# Reading a nanobody's interface with arsenate reductase

The starting design is a 118-residue nanobody that sits against a mostly helical, glutamate-rich face of its target, arsenate reductase. All structures and binding outcomes here are computed predictions, with nothing measured in an assay.

Target sequence: MSTDNHWATDACTLPSEQQPLREAEFAELFAASLRSVERVAPTRLRLLLDASARAETVRLTEAESSCCSFFTFTIGEAAPGRIGVDIAVPRAQVPVLDGLARQASALVRP

Starting nanobody: EVQLVESGGGLVQPGGSLTLSCAASGFTFSIHIMAWYRQAPGKKRELVAGVSRLGITVYMDSVKGRFTISRDNAKNSVYLQMNSLRAEDTAVYYCAALEKYDLEHAYWGQGTLVTVSS

Co-folded model of the target and the binder:
Amino acid sequence: MSTDNHWATDACTLPSEQQPLREAEFAELFAASLRSVERVAPTRLRLLLDASARAETVRLTEAESSCCSFFTFTIGEAAPGRIGVDIAVPRAQVPVLDGLARQASALVRP
Amino acid sequence: EVQLVESGGGLVQPGGSLTLSCAASGFTFSIHIMAWYRQAPGKKRELVAGVSRLGITVYMDSVKGRFTISRDNAKNSVYLQMNSLRAEDTAVYYCAALEKYDLEHAYWGQGTLVTVSS
Repeated sequence: MSTDNHWATDACTLPSEQQPLREAEFAELFAASLRSVERVAPTRLRLLLDASARAETVRLTEAESSCCSFFTFTIGEAAPGRIGVDIAVPRAQVPVLDGLARQASALVRP
Repeated sequence: EVQLVESGGGLVQPGGSLTLSCAASGFTFSIHIMAWYRQAPGKKRELVAGVSRLGITVYMDSVKGRFTISRDNAKNSVYLQMNSLRAEDTAVYYCAALEKYDLEHAYWGQGTLVTVSS
């Protein structure tokens, strides 16, 4: 598997040497809890996760929004036992969203 | 008081192997991301390998297939197995502990020197 799915960008305040570790944090969440990935539009991705991951999802997305203000994360109830995460970016950051979507698709557990 | 103590550095010939160790104390090791960084003279510090609290690993491209990071939460220790060493791997290697969700703030060891030379 190619590991060149590095999506974190220097446009964020997180130092570039720390960016692969943030990607590992998302990989942890996805491998444990991610149930579906849907690309709603070029600028929008929708994830479905186990509800048990709600607290971790909120904390991680808040940390990412704090350093990368171009992300908009919206977390809500999707179904019994599931939460939904909508991820939006401006057009300029579509390549970043592409990388995140590829990582998510590689780790989803239907 | 947070302490990260690296050991295992030394002089090694090209193609050789070393294992670096980092013993940690003063924080809750099991919930931190652990990483090895390196800095060669005149170069920026760079991430070599990292391991998340649940065992997800990342590696820089130049060390993939040659280096392996591992952690032992019972011993509060993180390791870097370095195989097929090359002259460009010469650097001071630093252990780092990064708080989950706050990667901008890290604890650092003092470093251990690895020299790869004929």

Numbering is sequential along each chain, with no antibody scheme applied. Of the nanobody's three binding loops, CDR1 rests Ile33 on target Leu21 and Glu25, while CDR2 gathers around target Glu28. CDR3 reaches from the target loop at Thr13 and Leu14 to the helix carrying Glu56, Arg59 and Leu60. The binder's framework helps too, with Tyr37 and Arg45 meeting target Glu17, and Leu47 lying on target Pro20 and Leu21.

## The leucines of CDR2 and CDR3

Predicted affinity after Leu54Phe stands below that of the starting design. In CDR2, Leu54 lies against target Glu28 and hydrogen bonds to it through the backbone. The variant cannot be placed reliably on the target, so a poor fit for the larger ring is only an inference.

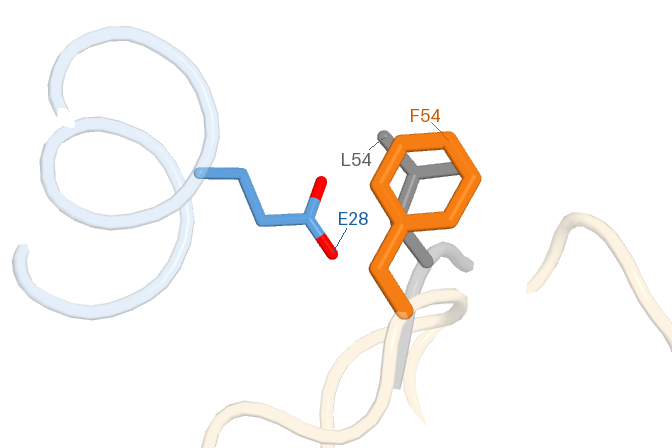
Leu54Phe beside target Glu28, with the old side chain in gray, the new one in orange and the target in blue. Each close-up shows one of several predicted models, with close polar atoms joined by dashes; a bond that most other predictions lack is treated as absent in the text.

For Leu103Ile, in CDR3, the predicted call is worse than the start. Leu103 nestles among target Leu14, Leu21, Arg22 and Glu25, and no dependable pose emerges with its replacement. Isoleucine is just as greasy but branches closer to the backbone, which suggests that shape matters here.

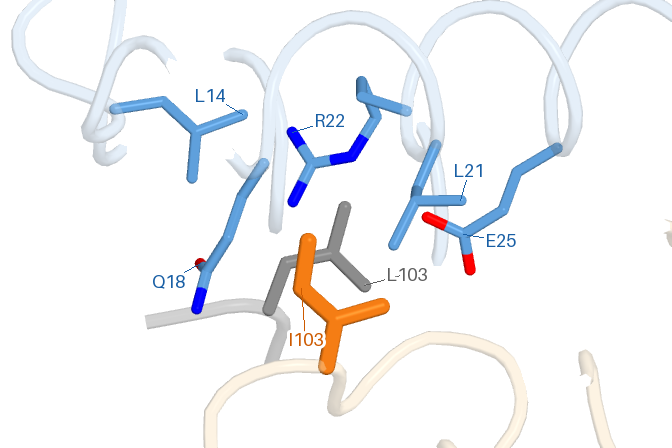
Leu103Ile among target Leu14, Gln18, Leu21, Arg22 and Glu25.

## Facing the target's glutamates

The binding outlook for Arg53Ser is likely positive, and it becomes the best design so far. In CDR2, Arg53 forms salt bridges with target Glu28 and Glu56, plus a backbone hydrogen bond to Glu28. Serine makes only a hydrogen bond to Glu28. Elsewhere, binder Ser52 loses its bond to that glutamate, and binder Tyr101 settles against target Glu25. The contacts do not fully explain why giving up salt bridges helps, though a smaller residue may let the loops seat better.

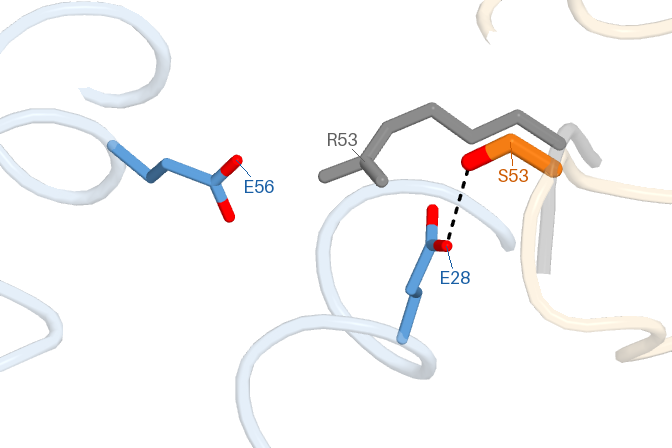
Arg53Ser with target Glu28 and Glu56.

With Gly50Asp/Tyr101Phe/Leu103Asn added to that design, the modelled grip loosens sharply. Binder Gly50 originally grazes target Leu21, Tyr101 rests on target Glu25, Arg59 and Leu60, and Leu103 covers the target leucines at 14 and 21. The variant has no trustworthy pose. Putting polar groups beside leucines may be costly, but the three effects cannot be separated.

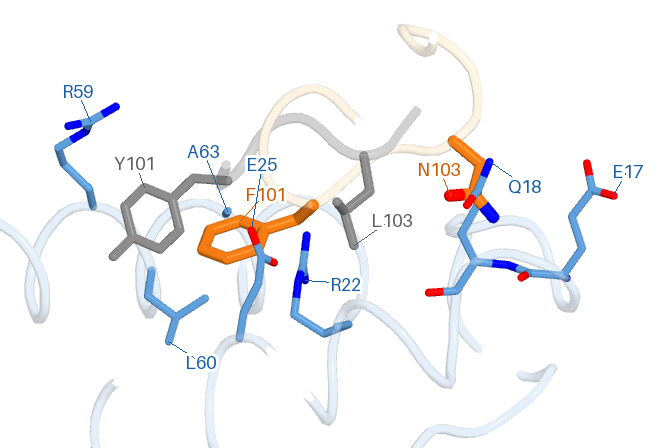
Tyr101Phe and Leu103Asn laid onto the earlier design's pose, near target Gln18, Arg22, Glu25, Arg59 and Leu60.

The Tyr101Lys variant's predicted affinity is far lower than that of the best design so far. Tyrosine offers target Glu25, Arg59 and Leu60 a broad ring, while its backbone hydrogen bonds to Glu25. The new contacts are uncertain, but lysine lacks that flat surface and could bring a positive charge close to Arg59.

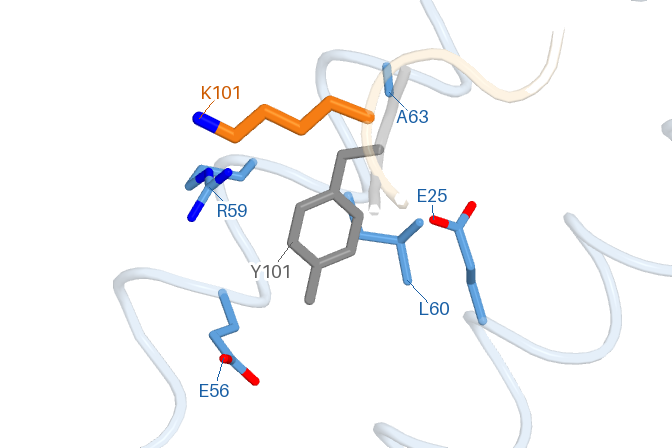
Tyr101Lys laid onto the earlier design's pose, with target Glu25, Glu56, Arg59, Leu60 and Ala63.

Computed affinity after Glu99Ala stands about level with the best design so far, and the mutation is not kept. This CDR3 glutamate only brushes target Glu25, and alanine makes no lasting contact. Binder Leu47 picks up target Met1 and binder Ser52 regains its bond to target Glu28, without evident benefit.

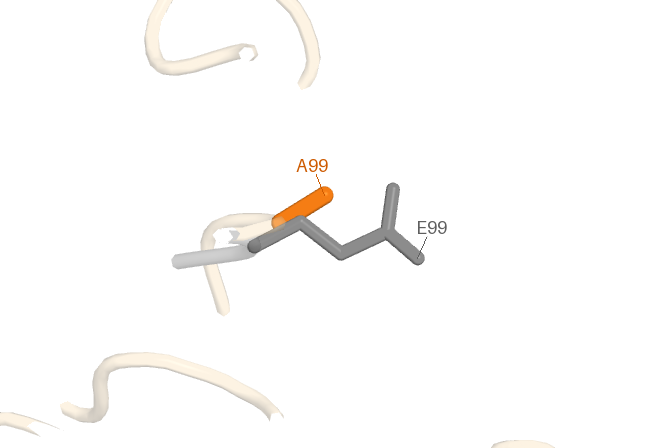
Glu99Ala, with no target residue close enough to draw.

For Lys100Asn, one position along, the predicted call is far worse. Binder Lys100 forms salt bridges with target Glu28 and Glu56, and the variant finds no convincing placement. Asparagine is shorter and neutral, so it probably cannot span these acids or offset their charge.

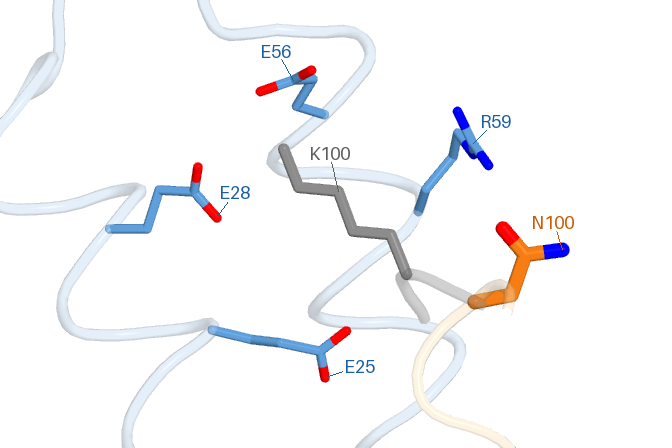
Lys100Asn laid onto the earlier design's pose, near target Glu25, Glu28, Glu56 and Arg59.

The predicted binding outlook for Ile33Trp/Tyr101Glu/Leu103Trp is strongly negative. All three original side chains lean on target Glu25, and Ile33 and Leu103 also meet target Leu21. Without a reliable new pose the cause stays open: the tryptophans may crowd the helix, and the added glutamate may be repelled by Glu25.

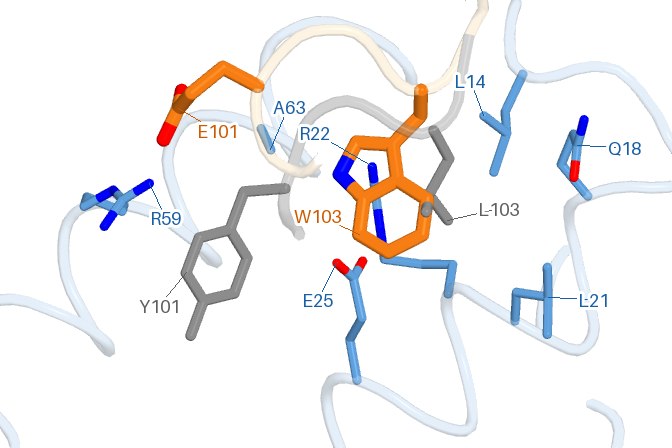
Leu103Trp and Tyr101Glu laid onto the earlier design's pose, with target Leu14, Leu21, Arg22, Glu25 and Arg59.

## CDR2 along the helix

With Ser52Thr, the modelled grip tightens, and the mutation joins Arg53Ser in the best design so far. Binder Ser52 makes only glancing contact with target Glu28 at this stage. Threonine hydrogen bonds to that glutamate and fits against both it and target Ala24. Its extra methyl group plausibly fills a small gap while helping to orient the hydroxyl.

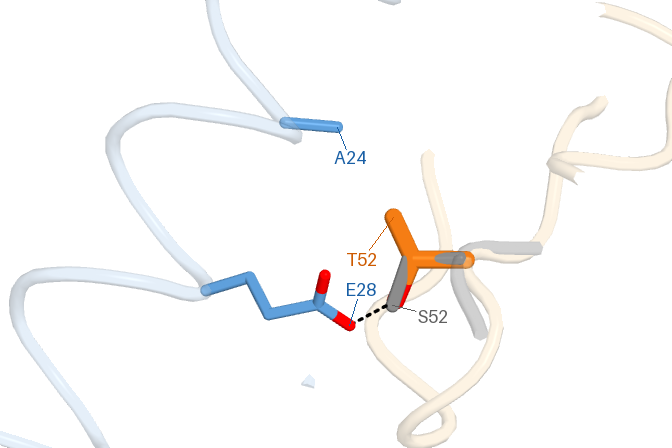
Ser52Thr beside target Ala24 and Glu28.

The Gly50Phe/Thr52Gly/Val58Thr variant's affinity is expected to be far lower than that of this new best. Glycine removes the side chain that meets target Ala24 and Glu28. Phenylalanine adds bulk where binder Gly50 skims target Leu21, and threonine adds polarity where binder Val58 lightly touches target Thr3, Pro20, Leu21 and Ala24. Any of these could contribute, and the pose is too uncertain to say which.

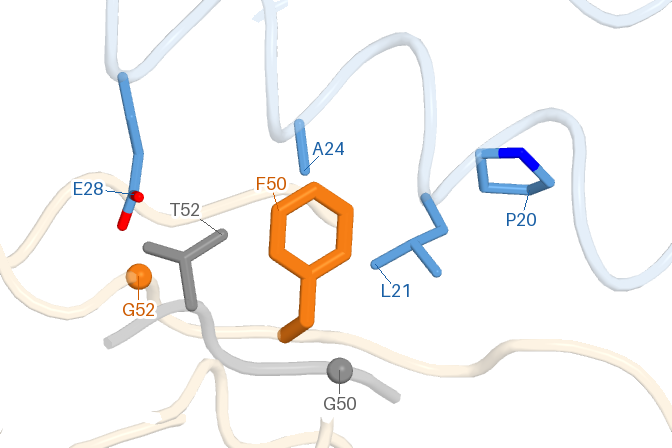
Thr52Gly and Gly50Phe with target Pro20, Leu21, Ala24 and Glu28.

## Around target Leu14 and Leu21

Predicted affinity after Tyr59Trp/Leu98Phe/Glu104Phe stands above that of the best design so far, and all three mutations carry forward. In CDR3, Glu104 by now only skirts target Thr13, Leu14 and Pro15, whereas Phe104 presses against them and reaches target Cys67. Phe98 keeps the leucine's contact with target Leu21 and adds Gln18, although binder Tyr37 loses a hydrogen bond to that glutamine.

In CDR2, position 59 merely trades a faint touch on target Ser2 for one on Met1. Better coverage of a largely nonpolar patch by the CDR3 rings is a reasonable reading, but the gain belongs to the three mutations together.

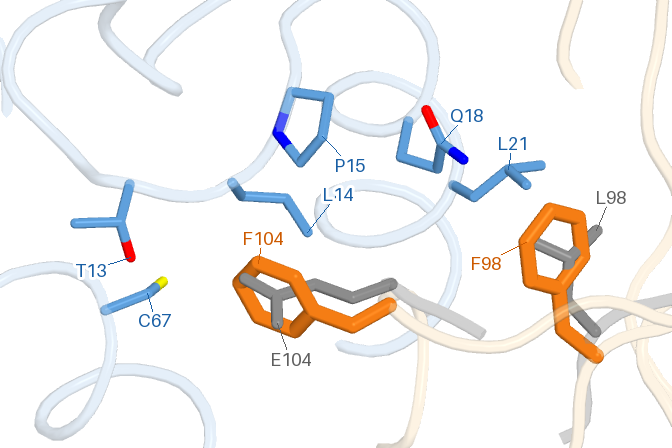
Glu104Phe and Leu98Phe with target Thr13, Leu14, Pro15, Gln18, Leu21 and Cys67.

For Gly50Arg/Thr57Ile/Leu103Ile, the predicted call is far worse. Binder Leu103 now contacts target Gln18 as well as its earlier partners, while Gly50 and Thr57 hardly reach target Leu21 and Met1, respectively. No credible pose results. Leu103Ile is unfavorable alone in the starting design, and arginine may be too large for position 50.

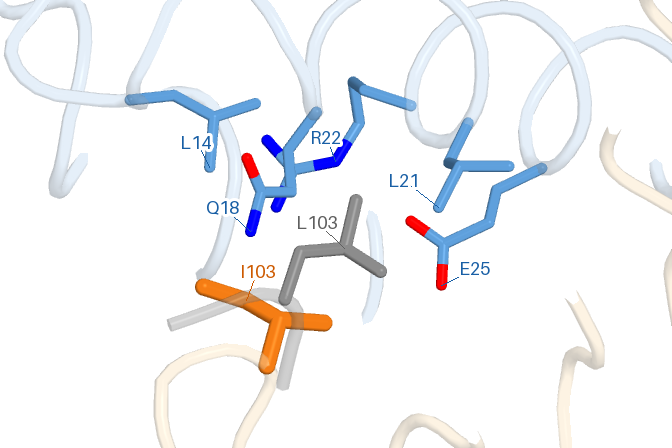
Leu103Ile laid onto the earlier design's pose, among target Leu14, Gln18, Leu21, Arg22 and Glu25.

## The CDR2 rim and the charges of CDR3

The binding outlook for Trp59Asn is likely neutral, so tryptophan stays. Its faint contact with target Met1 disappears, and asparagine finds no steady partner. This suggests that the earlier gain owes little to a large ring at binder position 59.

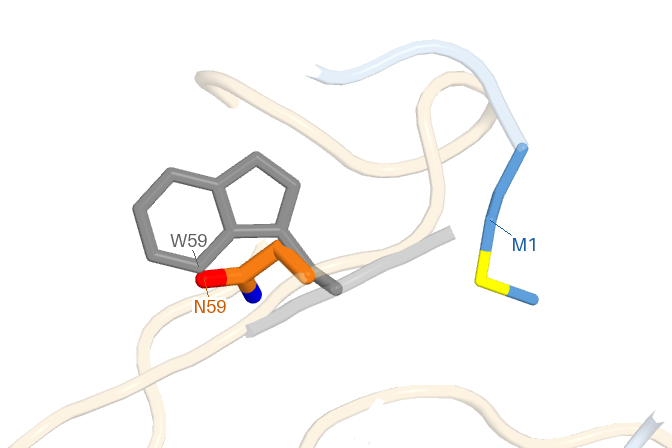
Trp59Asn near target Met1.

With Ile56Tyr/Val58Trp/Lys100Tyr, the computed grip loosens. Binder Ile56 covers target Ala24, Ala27 and Glu28, whereas tyrosine meets Glu28 and Ala31. Binder Trp58 keeps target Pro20 but swaps Ala24 for Met1, and binder Thr52 also comes off Ala24. Binder Tyr100 touches and hydrogen bonds to target Glu28, but the lysine's salt bridges are gone. Both the uncovered alanine and the missing charge could matter.

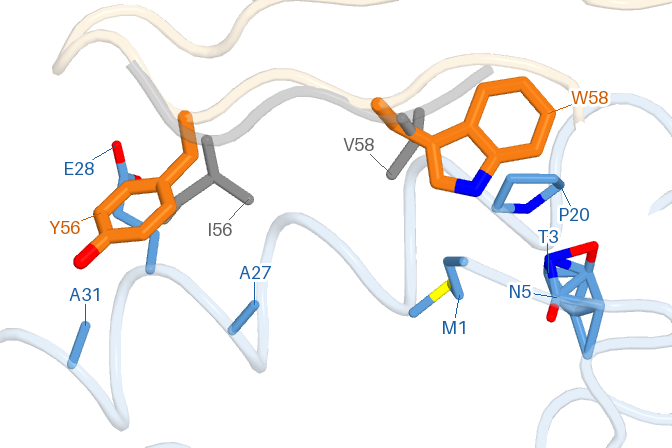
Val58Trp and Ile56Tyr with target Met1, Pro20, Ala27, Glu28 and Ala31.

The Glu99Arg/Lys100Arg/Phe104Tyr variant's modelled affinity is lower than that of the best design so far. Binder position 99 has no stable partner before or after, and Arg100 pairs with target Glu56 but loses Glu28. Tyr104 hydrogen bonds to target Thr13 and the Leu14 backbone, and still lies on Leu14 and Pro15, but gives up packing against Thr13 and Cys67. New hydrogen bonds need not be a net gain, since polar groups must shed water to form them.

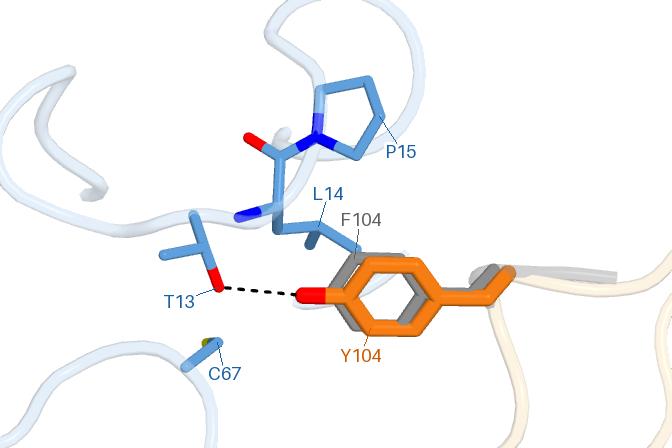
Phe104Tyr with target Thr13, Leu14, Pro15 and Cys67.

Expected affinity after Gly55Tyr stands roughly level with the best design so far, and glycine stays. Either residue at this CDR2 position only grazes target Glu28, so the ring seems to find little to hold. Binder Thr52 loses its packing against that glutamate at no clear cost.

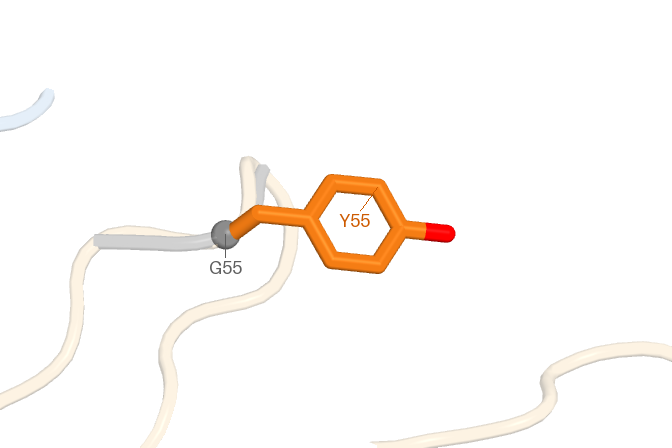
Gly55Tyr, with no target residue near enough to show.

For Lys100Arg alone, the predicted call is no real difference, and lysine stays. Arginine keeps the salt bridge to target Glu56 and drops the one to Glu28, while binder Trp59 gains contact with target Ser2. A long, positive side chain therefore seems to matter more than the exact pairing. The loss with Glu99Arg/Lys100Arg/Phe104Tyr probably comes from the other mutations or from the combination.

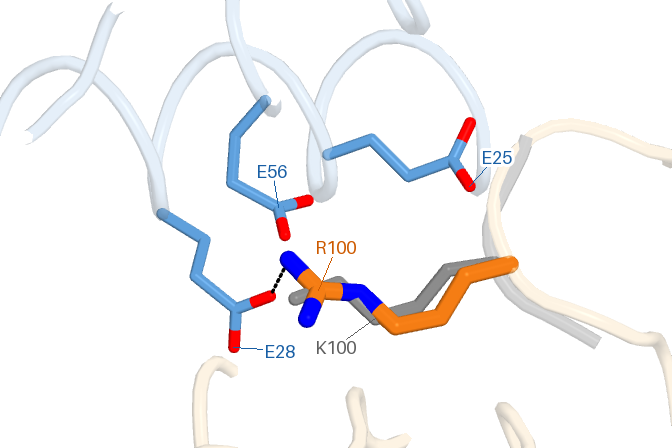
Lys100Arg with target Glu25, Glu28 and Glu56.

## The whole interface

The best design overall is Ser52Thr/Arg53Ser/Tyr59Trp/Leu98Phe/Glu104Phe. It is predicted to bind far better than the start, with moderate confidence in the modelled interface.

Final nanobody: EVQLVESGGGLVQPGGSLTLSCAASGFTFSIHIMAWYRQAPGKKRELVAGVTSLGITVWMDSVKGRFTISRDNAKNSVYLQMNSLRAEDTAVYYCAAFEKYDLFHAYWGQGTLVTVSS

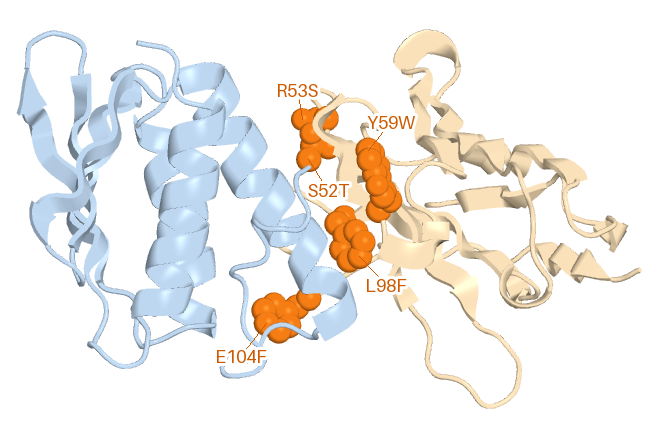
The final complex, with the target in pale blue, the binder in pale orange and side chains that differ from the start as orange spheres.

Against this target, the predictions favor a CDR3 that combines a well-placed charge with nonpolar packing. That means lysine or arginine at 100 facing target Glu56, tyrosine at 101 over target Glu25, Arg59 and Leu60, and leucine at 103 against target Leu14 and Leu21. Phenylalanines at 98 and 104 extend the packing, though their support comes from a combined variant.

In CDR2, they favor compact hydroxyl residues near target Glu28, threonine at 52 and serine at 53, with aliphatic Leu54, Ile56 and Val58 along the target helix. Binder positions 55, 59 and 99 tolerate the single mutations tried.

The changes to avoid, by these predictions, are removing the charge at 100, putting a charge at 101, and reshaping the leucines at 54 and 103. Glycine is the safer choice at 50, since every variant replacing it fares far worse, although always alongside other mutations.